# Editing a minibinder against the sugar isomerase-like cupin QdtA

The target is a sugar 3,4-ketoisomerase QdtA cupin domain-containing protein from the Parcubacteria group. Its site combines strands and loops, presenting aromatic rings, prolines and charged side chains to a 79-residue minibinder.

Target sequence: MITGVLKLVNEDTRRTINEFNSTEGDFSVQQLDIKVSELPLGRHAHALKTETWVIEKGEGSALVAKVDKNGKLVEKPRKIDLLDGSILHLSQFEGHTLYFIPGSQAIHFSSKPFDYKKPDFVPCPELVKENFPELFE

Starting binder: QNDPNFKLKLLVTVDKDGNLSIEVLEASEEAAEELAEVSDKDIILWLRAQGYAERIGPGGSEPVELTKDEFEEAVSNWP

Predicted structure:
């Protein structure tokens, strides 16, 4: 059994992040409070970890596409609508960028501890709404 | 897309314990305004993901220029 408390690890004018990072249990939890609109969150995939997003409160979208080892899209992205209670599970090499309205609150569960020295990020720079406007009306 | 008027040049330092820090060497007006809104931690995590800690090595420093696209990636990359 593992127990802990979320602690503030990052905050700026755009959002806050509170985190519990468990190396013993091989997981991490991050809780986000979104302060601004049109903040892209992600623009990447993960090579090693899986993730589950839970939308506690709010409204948003996830732009999702499978990518290769270099973060290049291997399919056309799709847009997933996110509302109160929405669940989004992401496997390895599923590129994702999430957008929320201000006041949204989300929790992010990872299958691995967050490594601040060597983060498990595979960049997906083209995975932004500006490159797929047809998906956003 | 990259904006030729966007300029951001950072001095990236790795201390003897492997911790990264950044210092602004040059910044256009747009880059400076956006930097004021964001945590350095986001940029540091992006630099680590790009391998800069290993490339520079403990006790070293290196100038790094970011394009607008790279900067936007860095500030969106966490979580």

All structures and outcomes here are computed, not measured. Each trial edits the running best, initially the starting binder.

## 1. What does D42->E do in helix 2?

Prediction: The modelled interaction gets weaker. Glutamate keeps the salt bridges to target R14 and R15 but loses aspartate's hydrogen bond to target N10. Binder E37 and S39 also lose backbone hydrogen bonds, suggesting that the extra length disturbs a closely fitted polar network.

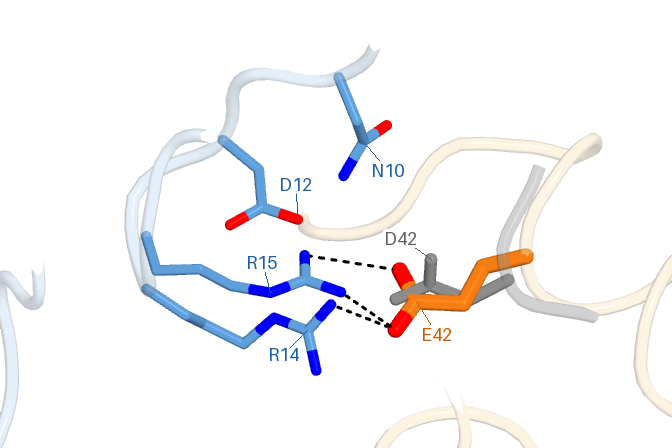
D42->E, with the old side chain gray, the new one orange, and target N10, D12, R14 and R15 blue. Only one of the repeated predictions is pictured each time, with dashes for its possible hydrogen bonds; the discussion ignores those that don't recur across predictions.

## 2. How does P79->A fare at the binder's tip?

Prediction: Binding is essentially unchanged in the model. Alanine gives up proline's packing against target L32 and H108 and picks up L41. It still touches target W53 and bonds to H44 through its backbone, which may be enough.

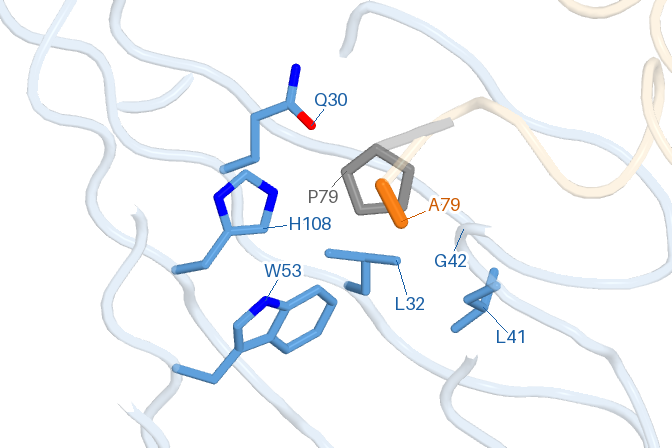
P79->A among target L32, L41, W53 and H108.

## 3. What follows from S76->L in helix 4?

Prediction: The design is less likely to bind, by the model. Leucine retains serine's contact with target P40 and backbone bond to G42, but no longer rests against R43. Next door, binder N77 loses a hydrogen bond to target H44. The larger side chain may fit poorly here.

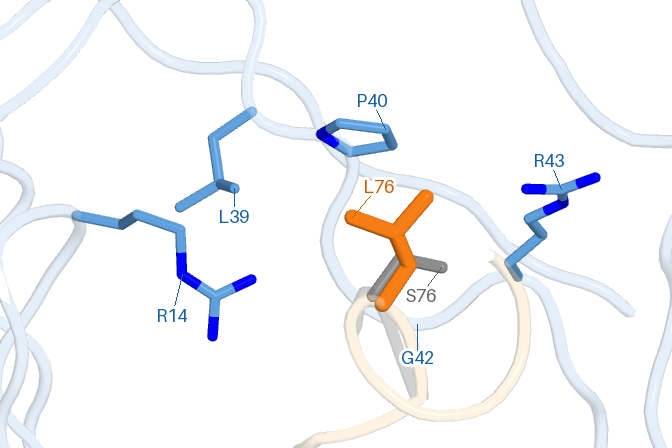
S76->L beside target P40, G42 and R43.

## 4. Does E37->D matter in helix 1?

Prediction: Modelled binding stays about the same. The shorter acid reproduces glutamate's hydrogen bonding and packing with target T13, so reach seems unimportant.

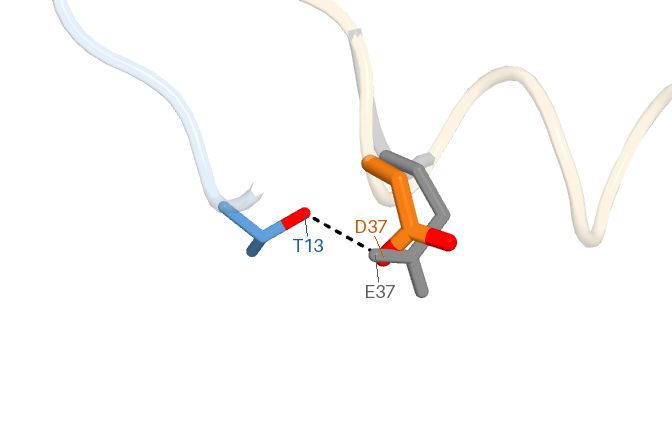
E37->D next to target T13.

## 5. What about E73->D in helix 4?

Prediction: The computed interaction holds level. Glutamate lies against target P123, whereas aspartate only grazes P123 and R43. The original contact apparently contributes little.

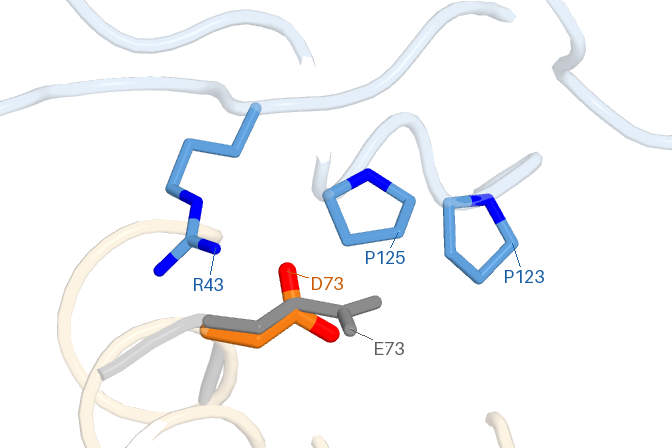
E73->D near target R43, P123 and P125.

## 6. What does A49->V do in helix 2?

Prediction: The modelled interaction gets stronger, and this becomes the running best. Alanine scarcely reaches target P119 and F121, while valine settles against both and P123. Its added methyl groups probably fill space over these nonpolar rings. Elsewhere, binder D17 and S76 gain hydrogen bonds to target K117 and R43, respectively.

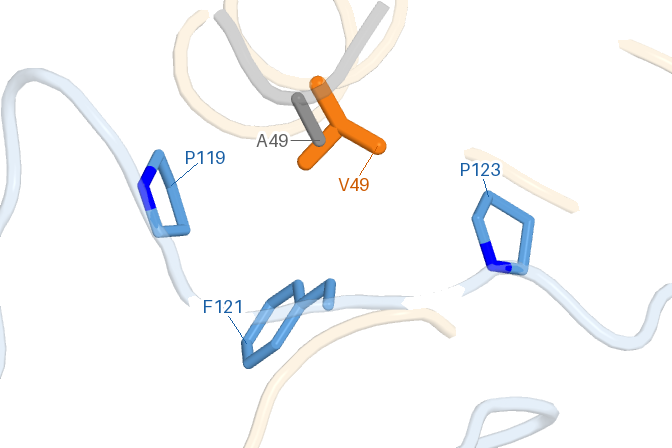
A49->V with target P119, F121 and P123.

## 7. How does R48->W fare next door?

Prediction: Computed binding is reduced. Tryptophan still leans on target K117 but lacks arginine's hydrogen bond to the backbone of target Y116, and the new bonds from binder D17 and S76 disappear. A flexible hydrogen-bond donor seems to suit this loop better than a rigid ring.

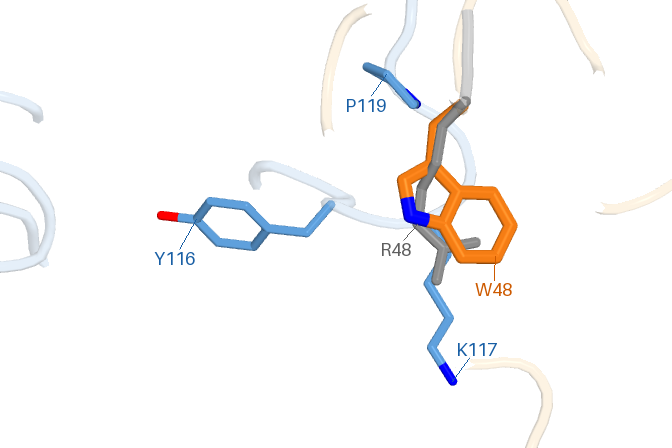
R48->W beside target Y116 and K117.

## 8. What comes of K41->F in helix 2?

Prediction: By the model, binding becomes less likely. Phenylalanine keeps contact with target N10 and adds Y116, but cannot replace lysine's hydrogen bond to the backbone of target V9. Binder D42 and W78 also lose hydrogen bonds, to target N10 and Q30. The added packing apparently fails to compensate.

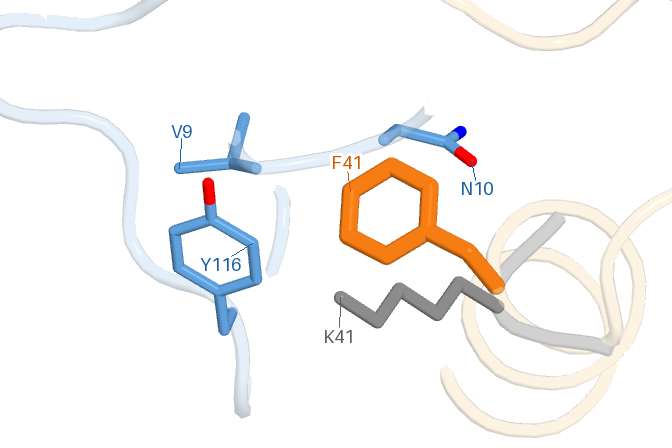
K41->F among target V9, N10 and Y116.

## 9. What happens when E37->R reverses a charge?

Prediction: Little changes in modelled binding. Glutamate's side-chain bond and packing with target T13 go, while backbone bonding remains. Together with the aspartate result, this suggests that the backbone matters most here.

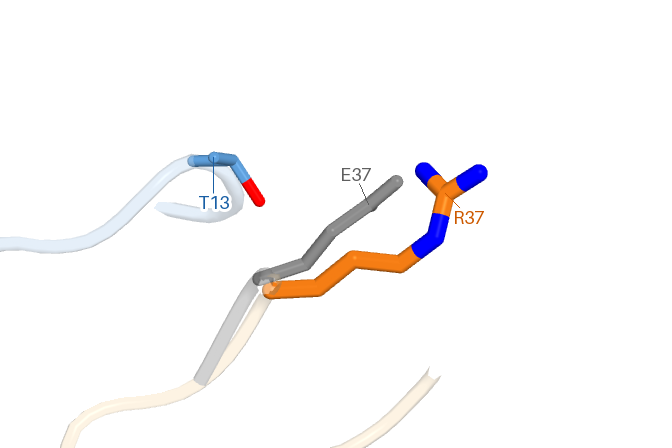
E37->R alongside target T13.

## 10. What does N77->L do in helix 4?

Prediction: Computed binding is improved, and the edit joins V49 in the running best. Leucine gives up asparagine's side-chain hydrogen bond to target H44 and packs against that residue instead, keeping the backbone bond and the contact with target F121. These rings plausibly favor a nonpolar partner. Binder W78 also gains a backbone bond to target R15.

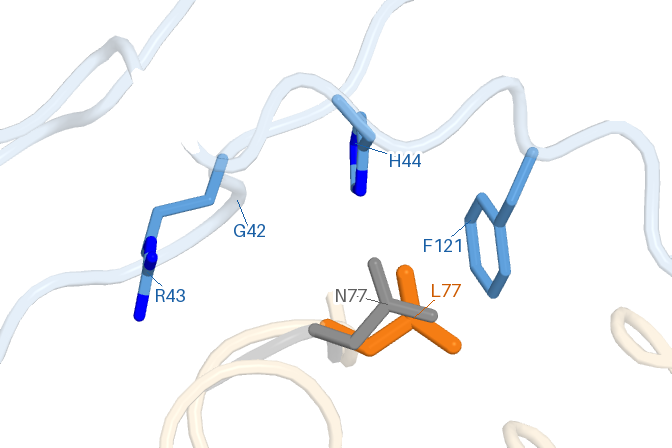
N77->L with target H44 and F121.

## 11. How does P79->Y fare at the tip?

Prediction: The modelled interaction gets much weaker. Tyrosine keeps target W53 and reaches I17, Q30, H108 and F114, but abandons L32, L41 and the backbone bond to H44. Binder W78 loses its backbone bond to target R15 too. Since alanine is tolerated, the likely problem is bulk displacing the tail.

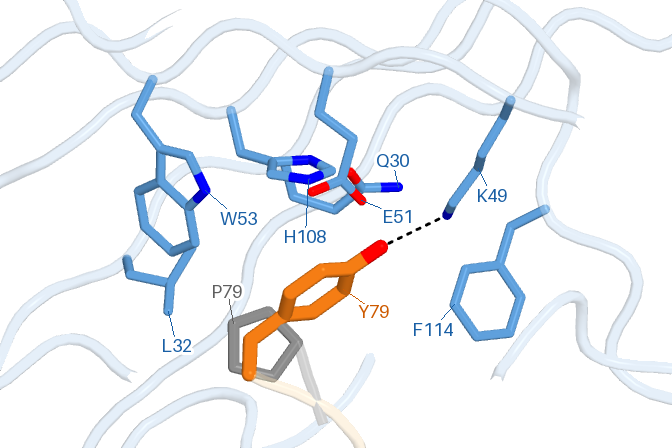
P79->Y among target Q30, L32, W53, H108 and F114.

## 12. Does the branching change of L77->I matter?

Prediction: The design is about as likely to bind, by the model, and leucine stays. Isoleucine stops packing against target H44 but preserves the backbone bond to it and the contact with F121. Either nonpolar shape appears acceptable.

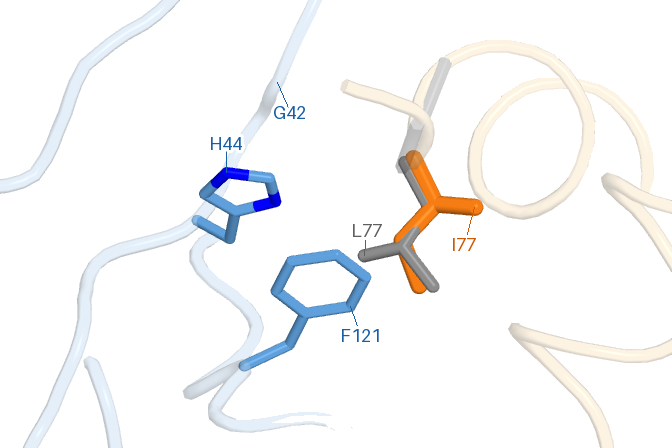
L77->I beside target H44 and F121.

## 13. What follows from E73->L in helix 4?

Prediction: Binding becomes more likely in the model, so L73 enters the running best. Where glutamate meets only target P123, leucine spans R43, P123 and P125. Proline rings and arginine's hydrocarbon stem offer nonpolar surface, which may explain why leucine helps where aspartate makes no difference.

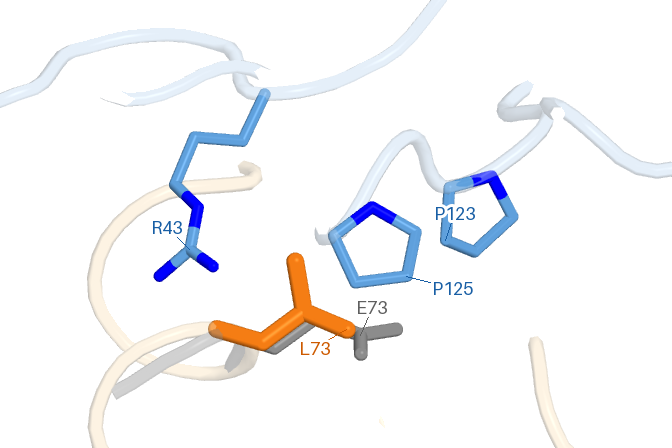
E73->L with target R43, P123 and P125.

## 14. What does N19->D do in strand 2?

Prediction: Computed binding is about unchanged, and the edit is not kept. Asparagine only brushes target K117, while aspartate forms a salt bridge with it. The cost of drawing charges away from water may offset their attraction.

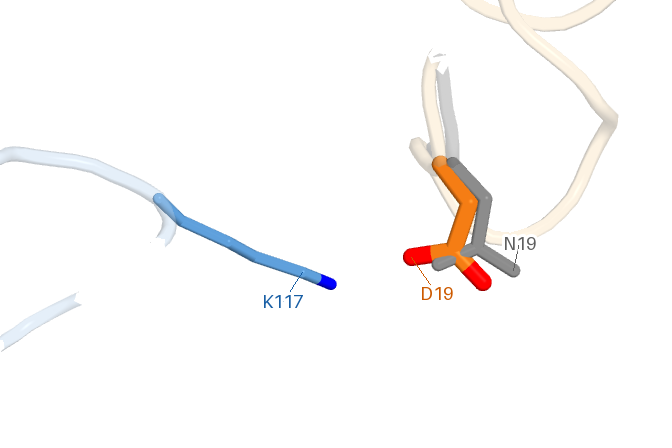
N19->D next to target K117.

## 15. What happens when V49->A restores the original residue?

Prediction: The modelled interaction weakens, so valine stays. Packing against target P119, F121 and P123 dwindles to a faint touch on P119, and binder L77 also loses target P123. Valine's bulk seems useful even with both leucines in place.

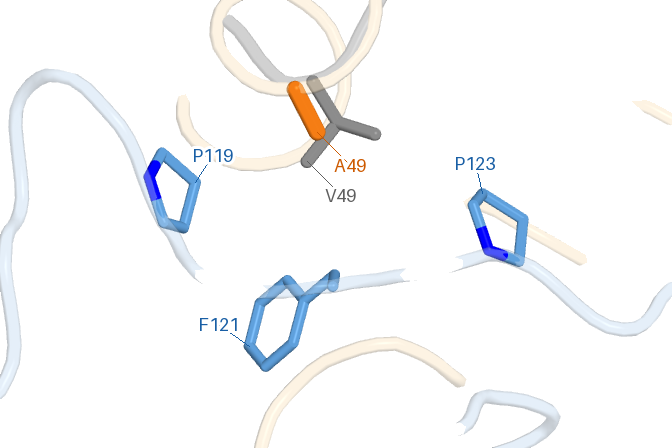
V49->A near target P119, F121 and P123.

## 16. How does S76->K fare in helix 4?

Prediction: Computed binding is sharply reduced. Lysine keeps contact with target P40 but loses both the packing against R43 and the backbone bond to G42. As with leucine, size is a likely culprit. Losing that bond and placing a positive charge near target R43 could explain the larger drop.

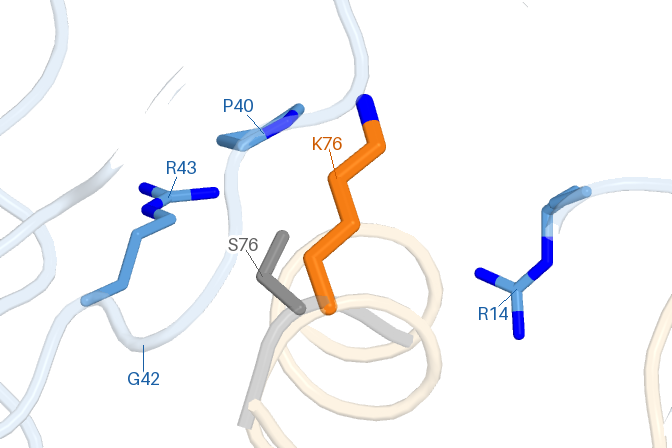
S76->K among target R14, P40, G42 and R43.

## 17. What comes of E72->N in helix 4?

Prediction: The modelled interaction is much the same, and glutamate stays. Both side chains merely skim target R43, so there is probably little to lose by removing the charge.

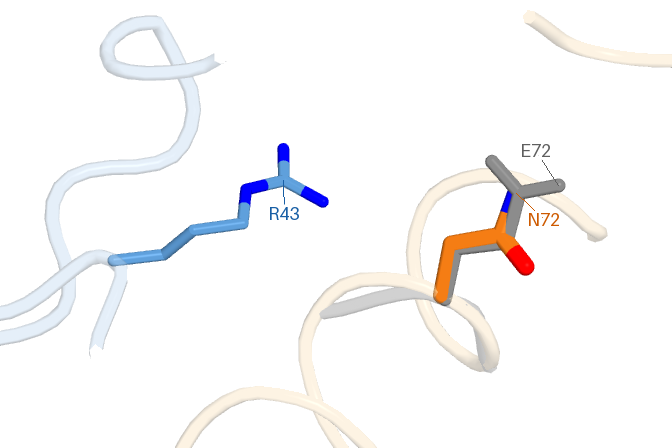
E72->N beside target R43.

## 18. What does E54->N do in helix 3?

Prediction: Expected binding holds steady, leaving the running best as it is. Neither residue makes lasting contact with the target.

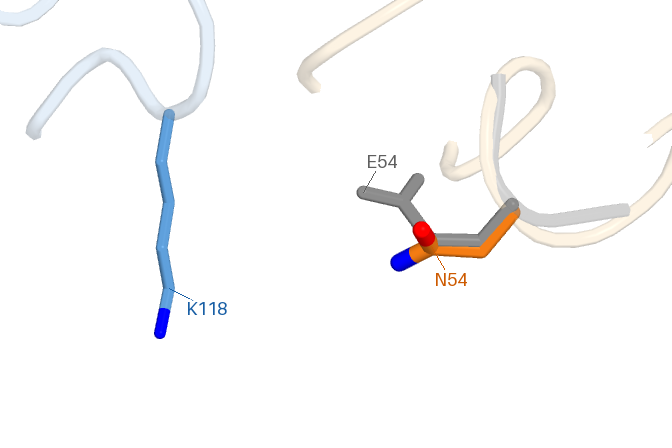
E54->N with target K118.

## The resulting design

The overall best carries A49->V/E73->L/N77->L. By the model, it is far more likely to bind than the starting binder, and its interface is predicted with confidence.

Final sequence: QNDPNFKLKLLVTVDKDGNLSIEVLEASEEAAEELAEVSDKDIILWLRVQGYAERIGPGGSEPVELTKDEFELAVSLWP

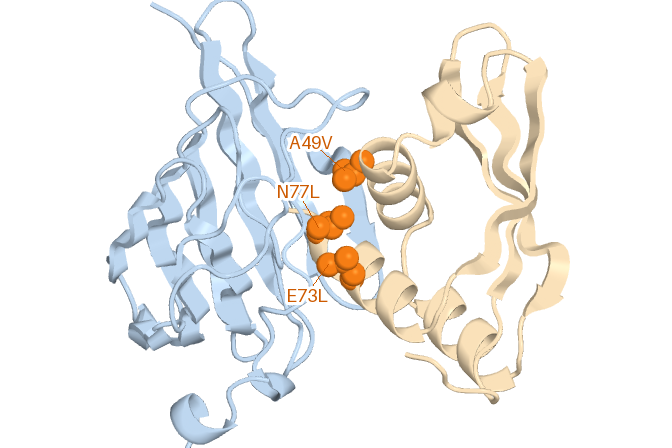
The final complex, with the target pale blue, the binder pale orange and the side chains changed from the start as orange spheres.

## What this target wants from a binder

The predictions favor medium-sized nonpolar side chains over the target's ring-rich loops. That means valine at binder position 49 against target P119, F121 and P123, leucine at binder position 73 against target R43, P123 and P125, and leucine or isoleucine at binder position 77 against target F121. Binder L45 and W78 also supply packing, though neither is varied here.

In the binder's helix 2, they favor keeping the polar K41, D42 and R48. Aromatic replacements at 41 and 48, or a longer acid at 42, cost hydrogen bonds and reduce predicted binding. Binder position 37 is more forgiving, as are 19, 54 and 72 for the edits tried.

Near the binder's end, the predictions favor compact residues: serine at 76, and proline or alanine at 79. Bulk is the thing to avoid at both, since the largest predicted losses come with broken backbone bonds to target G42 or H44.